Client: How does a binder grip a site where exposed hydrophobic side chains lie among arginines and lysines? My target is an RNA binding S1 domain protein from Actinomycetes, and I start from an 85-residue helical minibinder.

Target: MPHQDGAHSAWDLFVAGHEVGDVLIAPVTKAVPVGVFVRLSKTIEGLVHQDSLSGAPDVGDLLRVRIDEIDRTRRRVRLSAS

Starting binder: EEDEDRNDFRIEYLADYLEDEVRKGDEASVREVAAAMEEFVDESPSPATLRKVYSAVRDIARGNPQYAPILERLAELIKRKLDED

Folding the sequences together gives this model.
Amino acid sequence: MPHQDGAHSAWDLFVAGHEVGDVLIAPVTKAVPVGVFVRLSKTIEGLVHQDSLSGAPDVGDLLRVRIDEIDRTRRRVRLSAS
Amino acid sequence: EEDEDRNDFRIEYLADYLEDEVRKGDEASVREVAAAMEEFVDESPSPATLRKVYSAVRDIARGNPQYAPILERLAELIKRKLDED
């Protein structure tokens, strides 16, 4: 078995427990000009686009976010502030 | 912080986002995402990740000459970071 984590990857666990439309509370982990990354699990982050933000959150702030898209091919989660 | 691997994930995420905006033909978004990547390059992603992102940006630029000034500037900044050991 090379370095692949098939059925038990953190990504696989995340997508098994969530769907588009879910609302989460997630801490900001990184601010970039187009939005903020937030932590969704220990190893999964998603991006909250700045268009949905009412201010400039700081690292560590807790945001209420909605899952807008789960891209399984790229293993990305797209979010908006709710 | 100790999570340098998360910075690797983040720049790769932005590179995928850039590719999407190029495919949509949204020049304003392409400029915004490229600018975000330029600032983020200084956040010290690993050299292996920077080489991967450099190649991805170069591939996007090759296929989309209408964005070459934006994308080649981004690629040059990544290459400069790689050369700064």

Consultant: It has to cover the nonpolar surface while accommodating the charges around it. None of these binders has been made or assayed, so all structures and outcomes are predictions.

Client: What happens with F9G, R23K, A28K and E39Q in the binder?

Consultant: This variant ranks better and becomes the incumbent. In helix 1, Gly9 gives up phenylalanine's packing on target Glu45, and Lys23 stays near the like-charged target Arg74. In helix 2, Lys28 has no steady contact and Gln39 still grazes target Pro33. These contacts don't explain the gain.

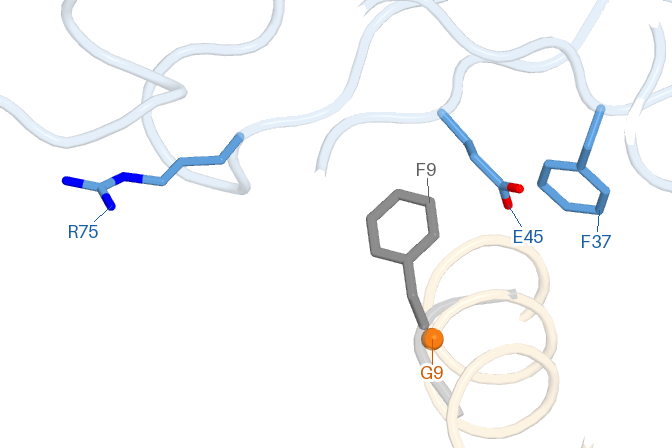
F9G near target Phe37, Glu45 and Arg75, with the old side chain gray, the new one orange and target residues blue. These views use one predicted model apiece and draw its polar contacts as dashes; a bond that most other predictions lack is treated as absent in the text.

Client: With those carried forward, what about A35L?

Consultant: Computed binding goes down. Neither alanine nor leucine at this helix 2 position steadily touches the target, so the contacts offer no reason.

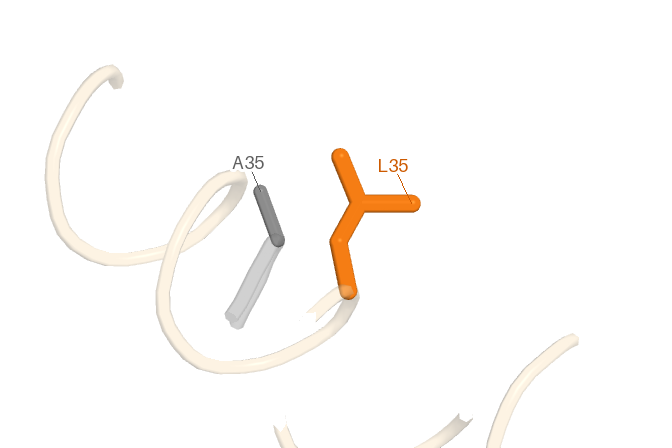
A35L, with no target residue close enough to draw.

Client: And N7S?

Consultant: It is expected to hurt. Asn7 in helix 1 brushes target Lys30, which serine doesn't, and binder Asp16 loses a backbone hydrogen bond to target Arg74. Those small losses may contribute.

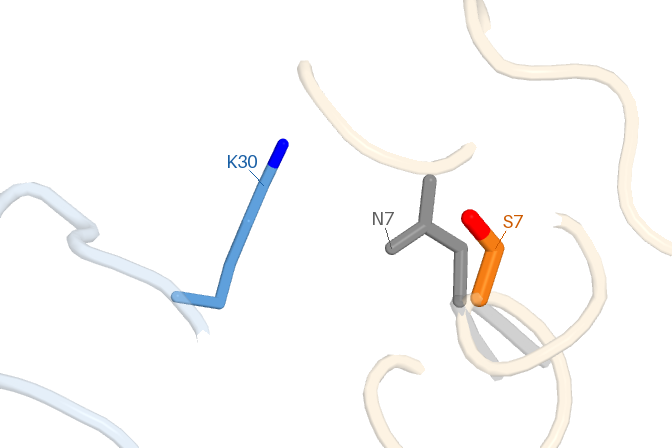
N7S beside target Lys30.

Client: What about Y13F, Y17F and E21A?

Consultant: The variant ranks worse. Both helix 1 rings still pack on the target, but lose their hydrogen bonds to its Val77 backbone and His49. Ala21 also drops glutamate's salt bridge to target Arg78. This comparison can't separate those losses.

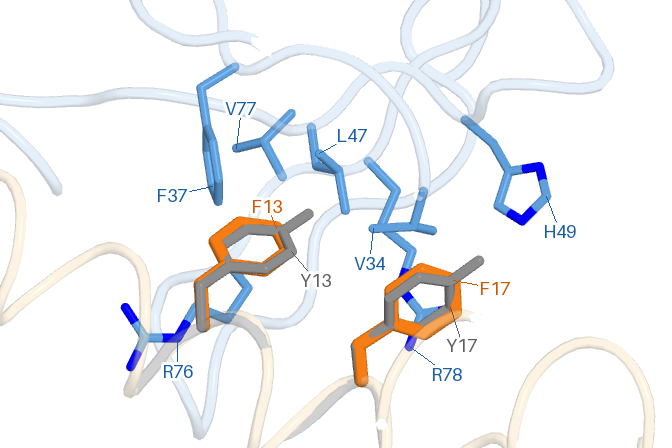
Y13F and Y17F among target Val34, Phe37, Leu47, His49 and Arg76 to Arg78.

Client: And E21V alone?

Consultant: It is expected to be a weaker binder. Like alanine, valine cannot pair with target Arg78 and makes no steady contact, which suggests the acid is useful here.

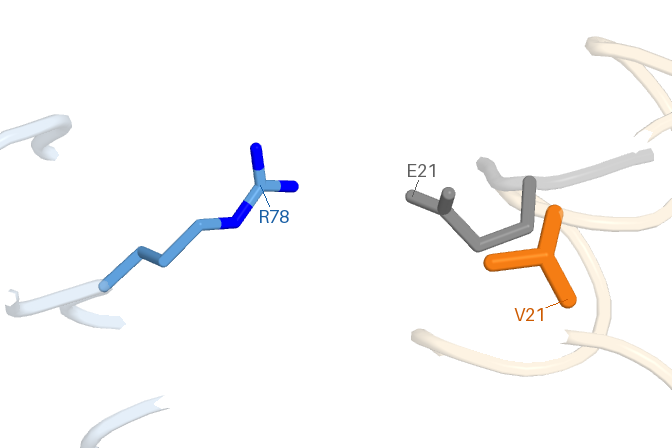
E21V near target Arg78.

Client: How do D26N, P45E and Y54R fare?

Consultant: They rank far worse. Binder positions 26 and 45 lie in loops and 54 in helix 3, all without steady target contact before or after. A disturbed binder fold is possible, but the contacts don't show a cause.

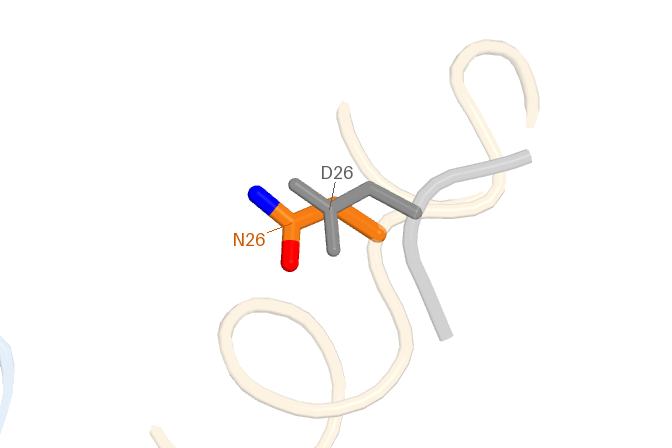
D26N, with no target residue near enough to appear.

Client: What about R6M, N7T and D20A?

Consultant: Computed binding goes down sharply. In helix 1, Met6 replaces an arginine close to target Arg39 and packs on target Glu45, while Thr7 loses the light touch on target Lys30. Ala20 forfeits salt bridges to target Arg74 and Arg78, a plausible cost, though not an isolated one.

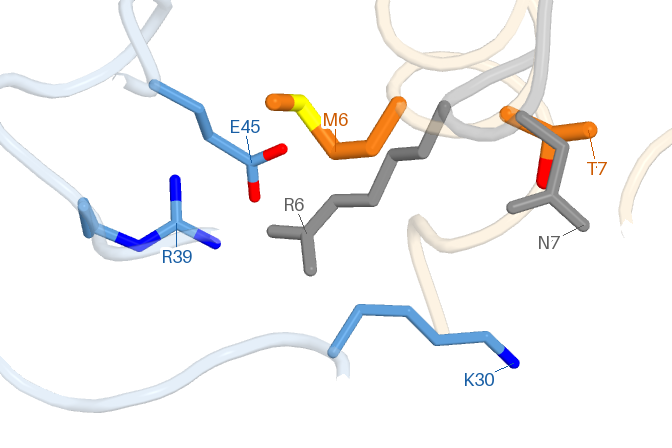
R6M and N7T with target Lys30, Arg39 and Glu45.

Client: And N7D, Y17T, E32M and E43W?

Consultant: The set is expected to hurt a lot. Asp7 still grazes target Lys30, and Met32 gains packing on target Pro33, Val34 and Gln50. But Thr17 only brushes target Leu47, where tyrosine covered Leu47, His49 and Arg78, and Trp43 trades a salt bridge with Lys30 for packing. The lost ring and charge pair may outweigh the gains.

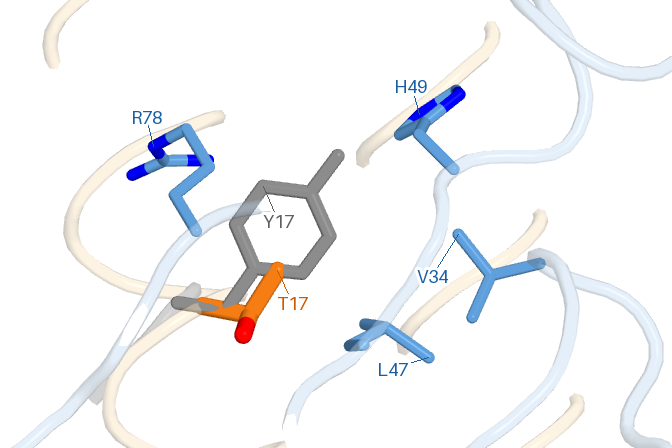
Y17T with target Val34, Leu47, His49 and Arg78.

Client: What does R10W do?

Consultant: It ranks far worse, and the binder can no longer be placed reliably. Arg10 in helix 1 packs on target Lys30 and Phe37 and forms a salt bridge with target Glu45. A rigid, uncharged indole probably cannot replace that combination of flexible stem and charged tip.

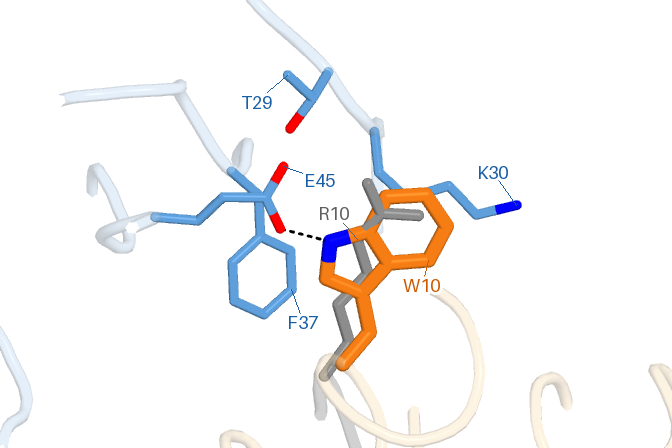
R10W with target Thr29, Lys30, Phe37 and Glu45.

Client: How about E19R, K24L and V33I?

Consultant: Computed binding goes down. Arg19 replaces a salt bridge to target Arg74 with a glancing contact between like charges. Leu24 removes a positive charge near target Arg78, and Ile33 grazes target Val34 as valine does. The charge reversal is the likeliest cause, though it isn't isolated.

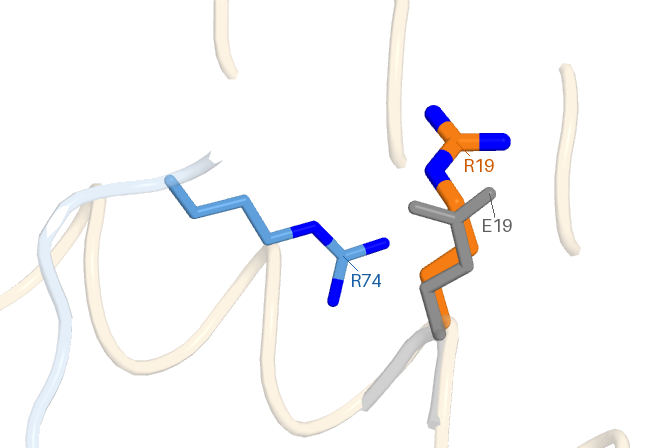
E19R beside target Arg74.

Client: And E32L?

Consultant: This is expected to be a much stronger binder, and it becomes the incumbent. Glu32 in helix 2 hardly reaches target Val34, whereas leucine packs on Pro33, Val34 and Gln50. Binder Val33 and Ala35 also gain packing, and Ser29 hydrogen-bonds to target His49 while Tyr17 loses that bond. A nonpolar side chain seems to seat the helix on this hydrophobic patch. Met32 made similar contacts, so its companion mutations may have masked a benefit.

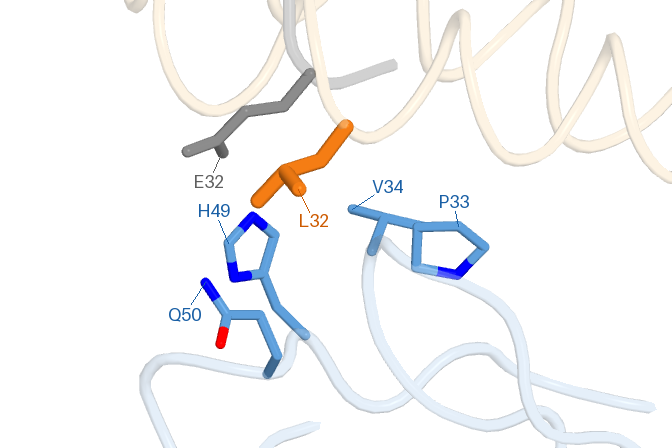
E32L with target Pro33, Val34, His49 and Gln50.

Client: On that background, what about Y13F, Y17F and F40L?

Consultant: The variant ranks better and takes over as the incumbent. Phe13 packs on target Phe37, Leu47, Arg76 and Arg78, and Phe17 on Leu47, His49 and Arg78, both without the tyrosines' hydrogen bonds. Leu40 in helix 2 only skims target Lys30 and Val32, where phenylalanine packed, while binder Gln39 now packs on Val32. The same ring mutations ranked worse alongside E21A, before Leu32 was present, so the hydroxyls look dispensable here, but no single mutation earns the credit.

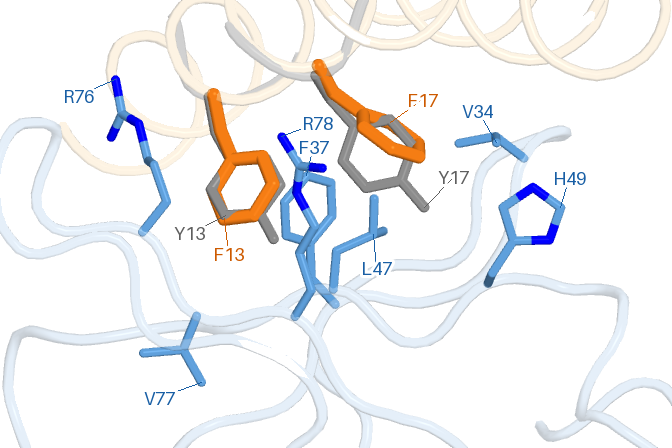
Y13F and Y17F with target Val34, Phe37, Leu47, His49 and Arg76 to Arg78.

Client: What about G9R, L14Y, A35Y and E43K?

Consultant: Computed binding goes down steeply, with no dependable pose. In the incumbent, Gly9 lies by target Arg76, Leu14 packs on target Phe37, Ala35 on target Pro33, and Glu43 pairs with target Lys30. The mutations may crowd the two packed positions and bring positive charges against positive neighbours.

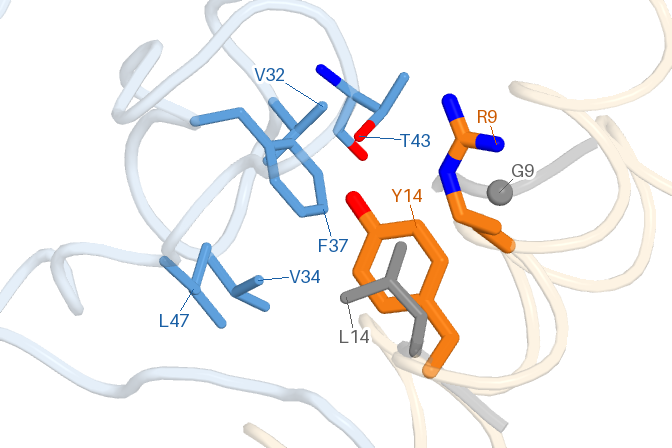
L14Y and G9R with target Val32, Val34, Phe37, Thr43 and Leu47.

Client: And L14I, D20S, L32Q and L40Y?

Consultant: They rank far worse, and the binder's placement is uncertain. Serine removes the acid that pairs with target Arg74 and Arg78, and glutamine makes the side chain facing target Pro33 and Val34 polar. Isoleucine changes the shape facing target Phe37, and tyrosine enlarges a marginal contact. Any of these could contribute.

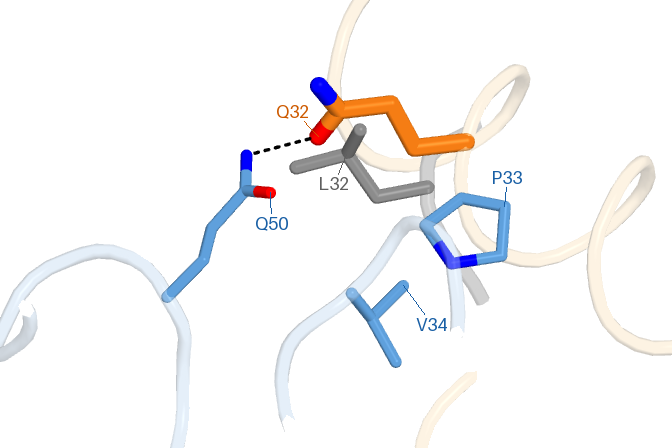
L32Q with target Pro33, Val34 and Gln50.

Client: What does F17W do?

Consultant: It is expected to hurt. Tryptophan packs on the same target residues as phenylalanine: Leu47, His49 and Arg78. The larger ring gains no partner and may fit less well.

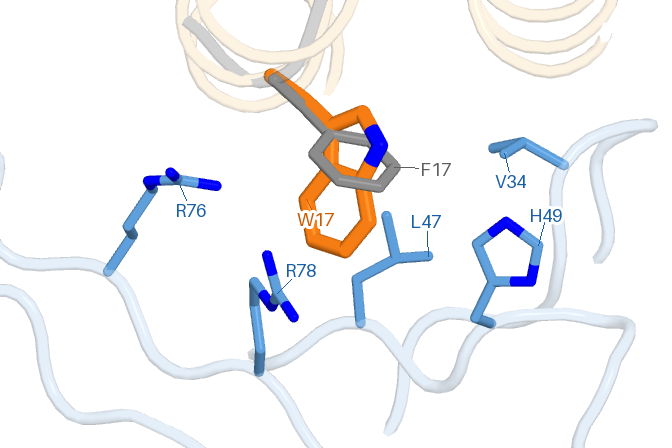
F17W with target Val34, Leu47, His49, Arg76 and Arg78.

Client: And S29D, G63A and A75M?

Consultant: Computed binding is about level, so the incumbent stays. Asp29 in helix 2 keeps serine's hydrogen bond to target His49 and adds packing there. Positions 63 and 75, in helices 3 and 4, make no steady target contact either way.

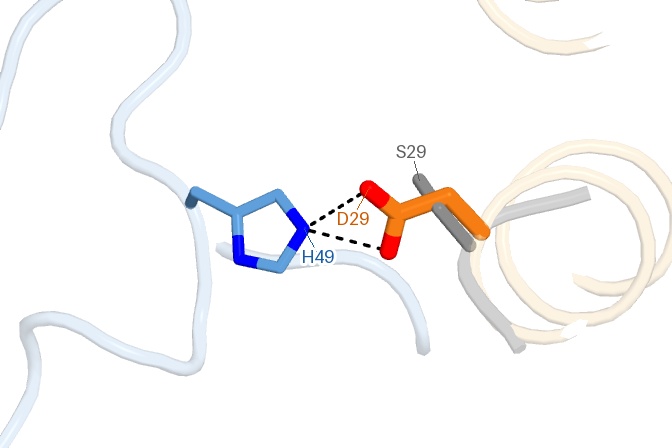
S29D beside target His49.

Client: Which design is best overall?

Consultant: The one carrying F9G, Y13F, Y17F, R23K, A28K, E32L, E39Q and F40L. It ranks far better than the start, with a confidently predicted interface.

Final binder: EEDEDRNDGRIEFLADFLEDEVKKGDEKSVRLVAAAMEQLVDESPSPATLRKVYSAVRDIARGNPQYAPILERLAELIKRKLDED

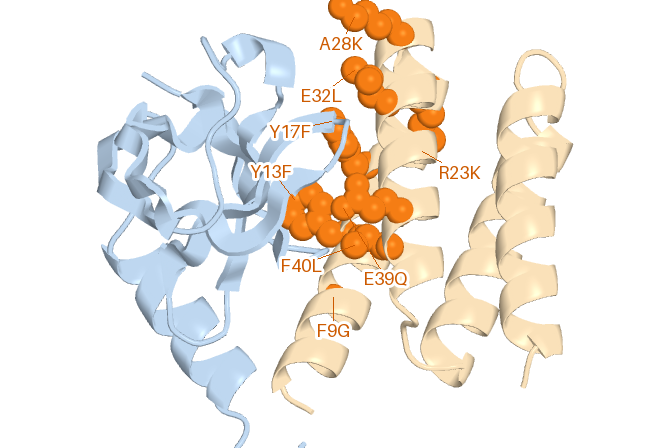
The final complex, with the target pale blue, the binder pale orange and side chains that differ from the start as orange spheres.

Client: So what does this target want from a binder?

Consultant: The predictions favor a nonpolar centre with matched charges around it. On helix 1, that means phenylalanine-sized rings at 13 and 17 over target Leu47, and Leu14 against target Phe37. On helix 2, it means leucine at 32 on target Pro33 and Val34, the clearest single gain, with a hydrogen-bonding residue at 29 for target His49.

Around that centre, they favor keeping Arg10 for target Glu45, acids at 16, 19, 20 and 21 toward the target's arginines, and Glu43 for target Lys30, though most of these acids were never changed alone. They argue against tryptophan at 10 or 17, a charged or polar residue at 32, and removing or reversing those acids. Even binder positions without steady target contact cannot be assumed free to change.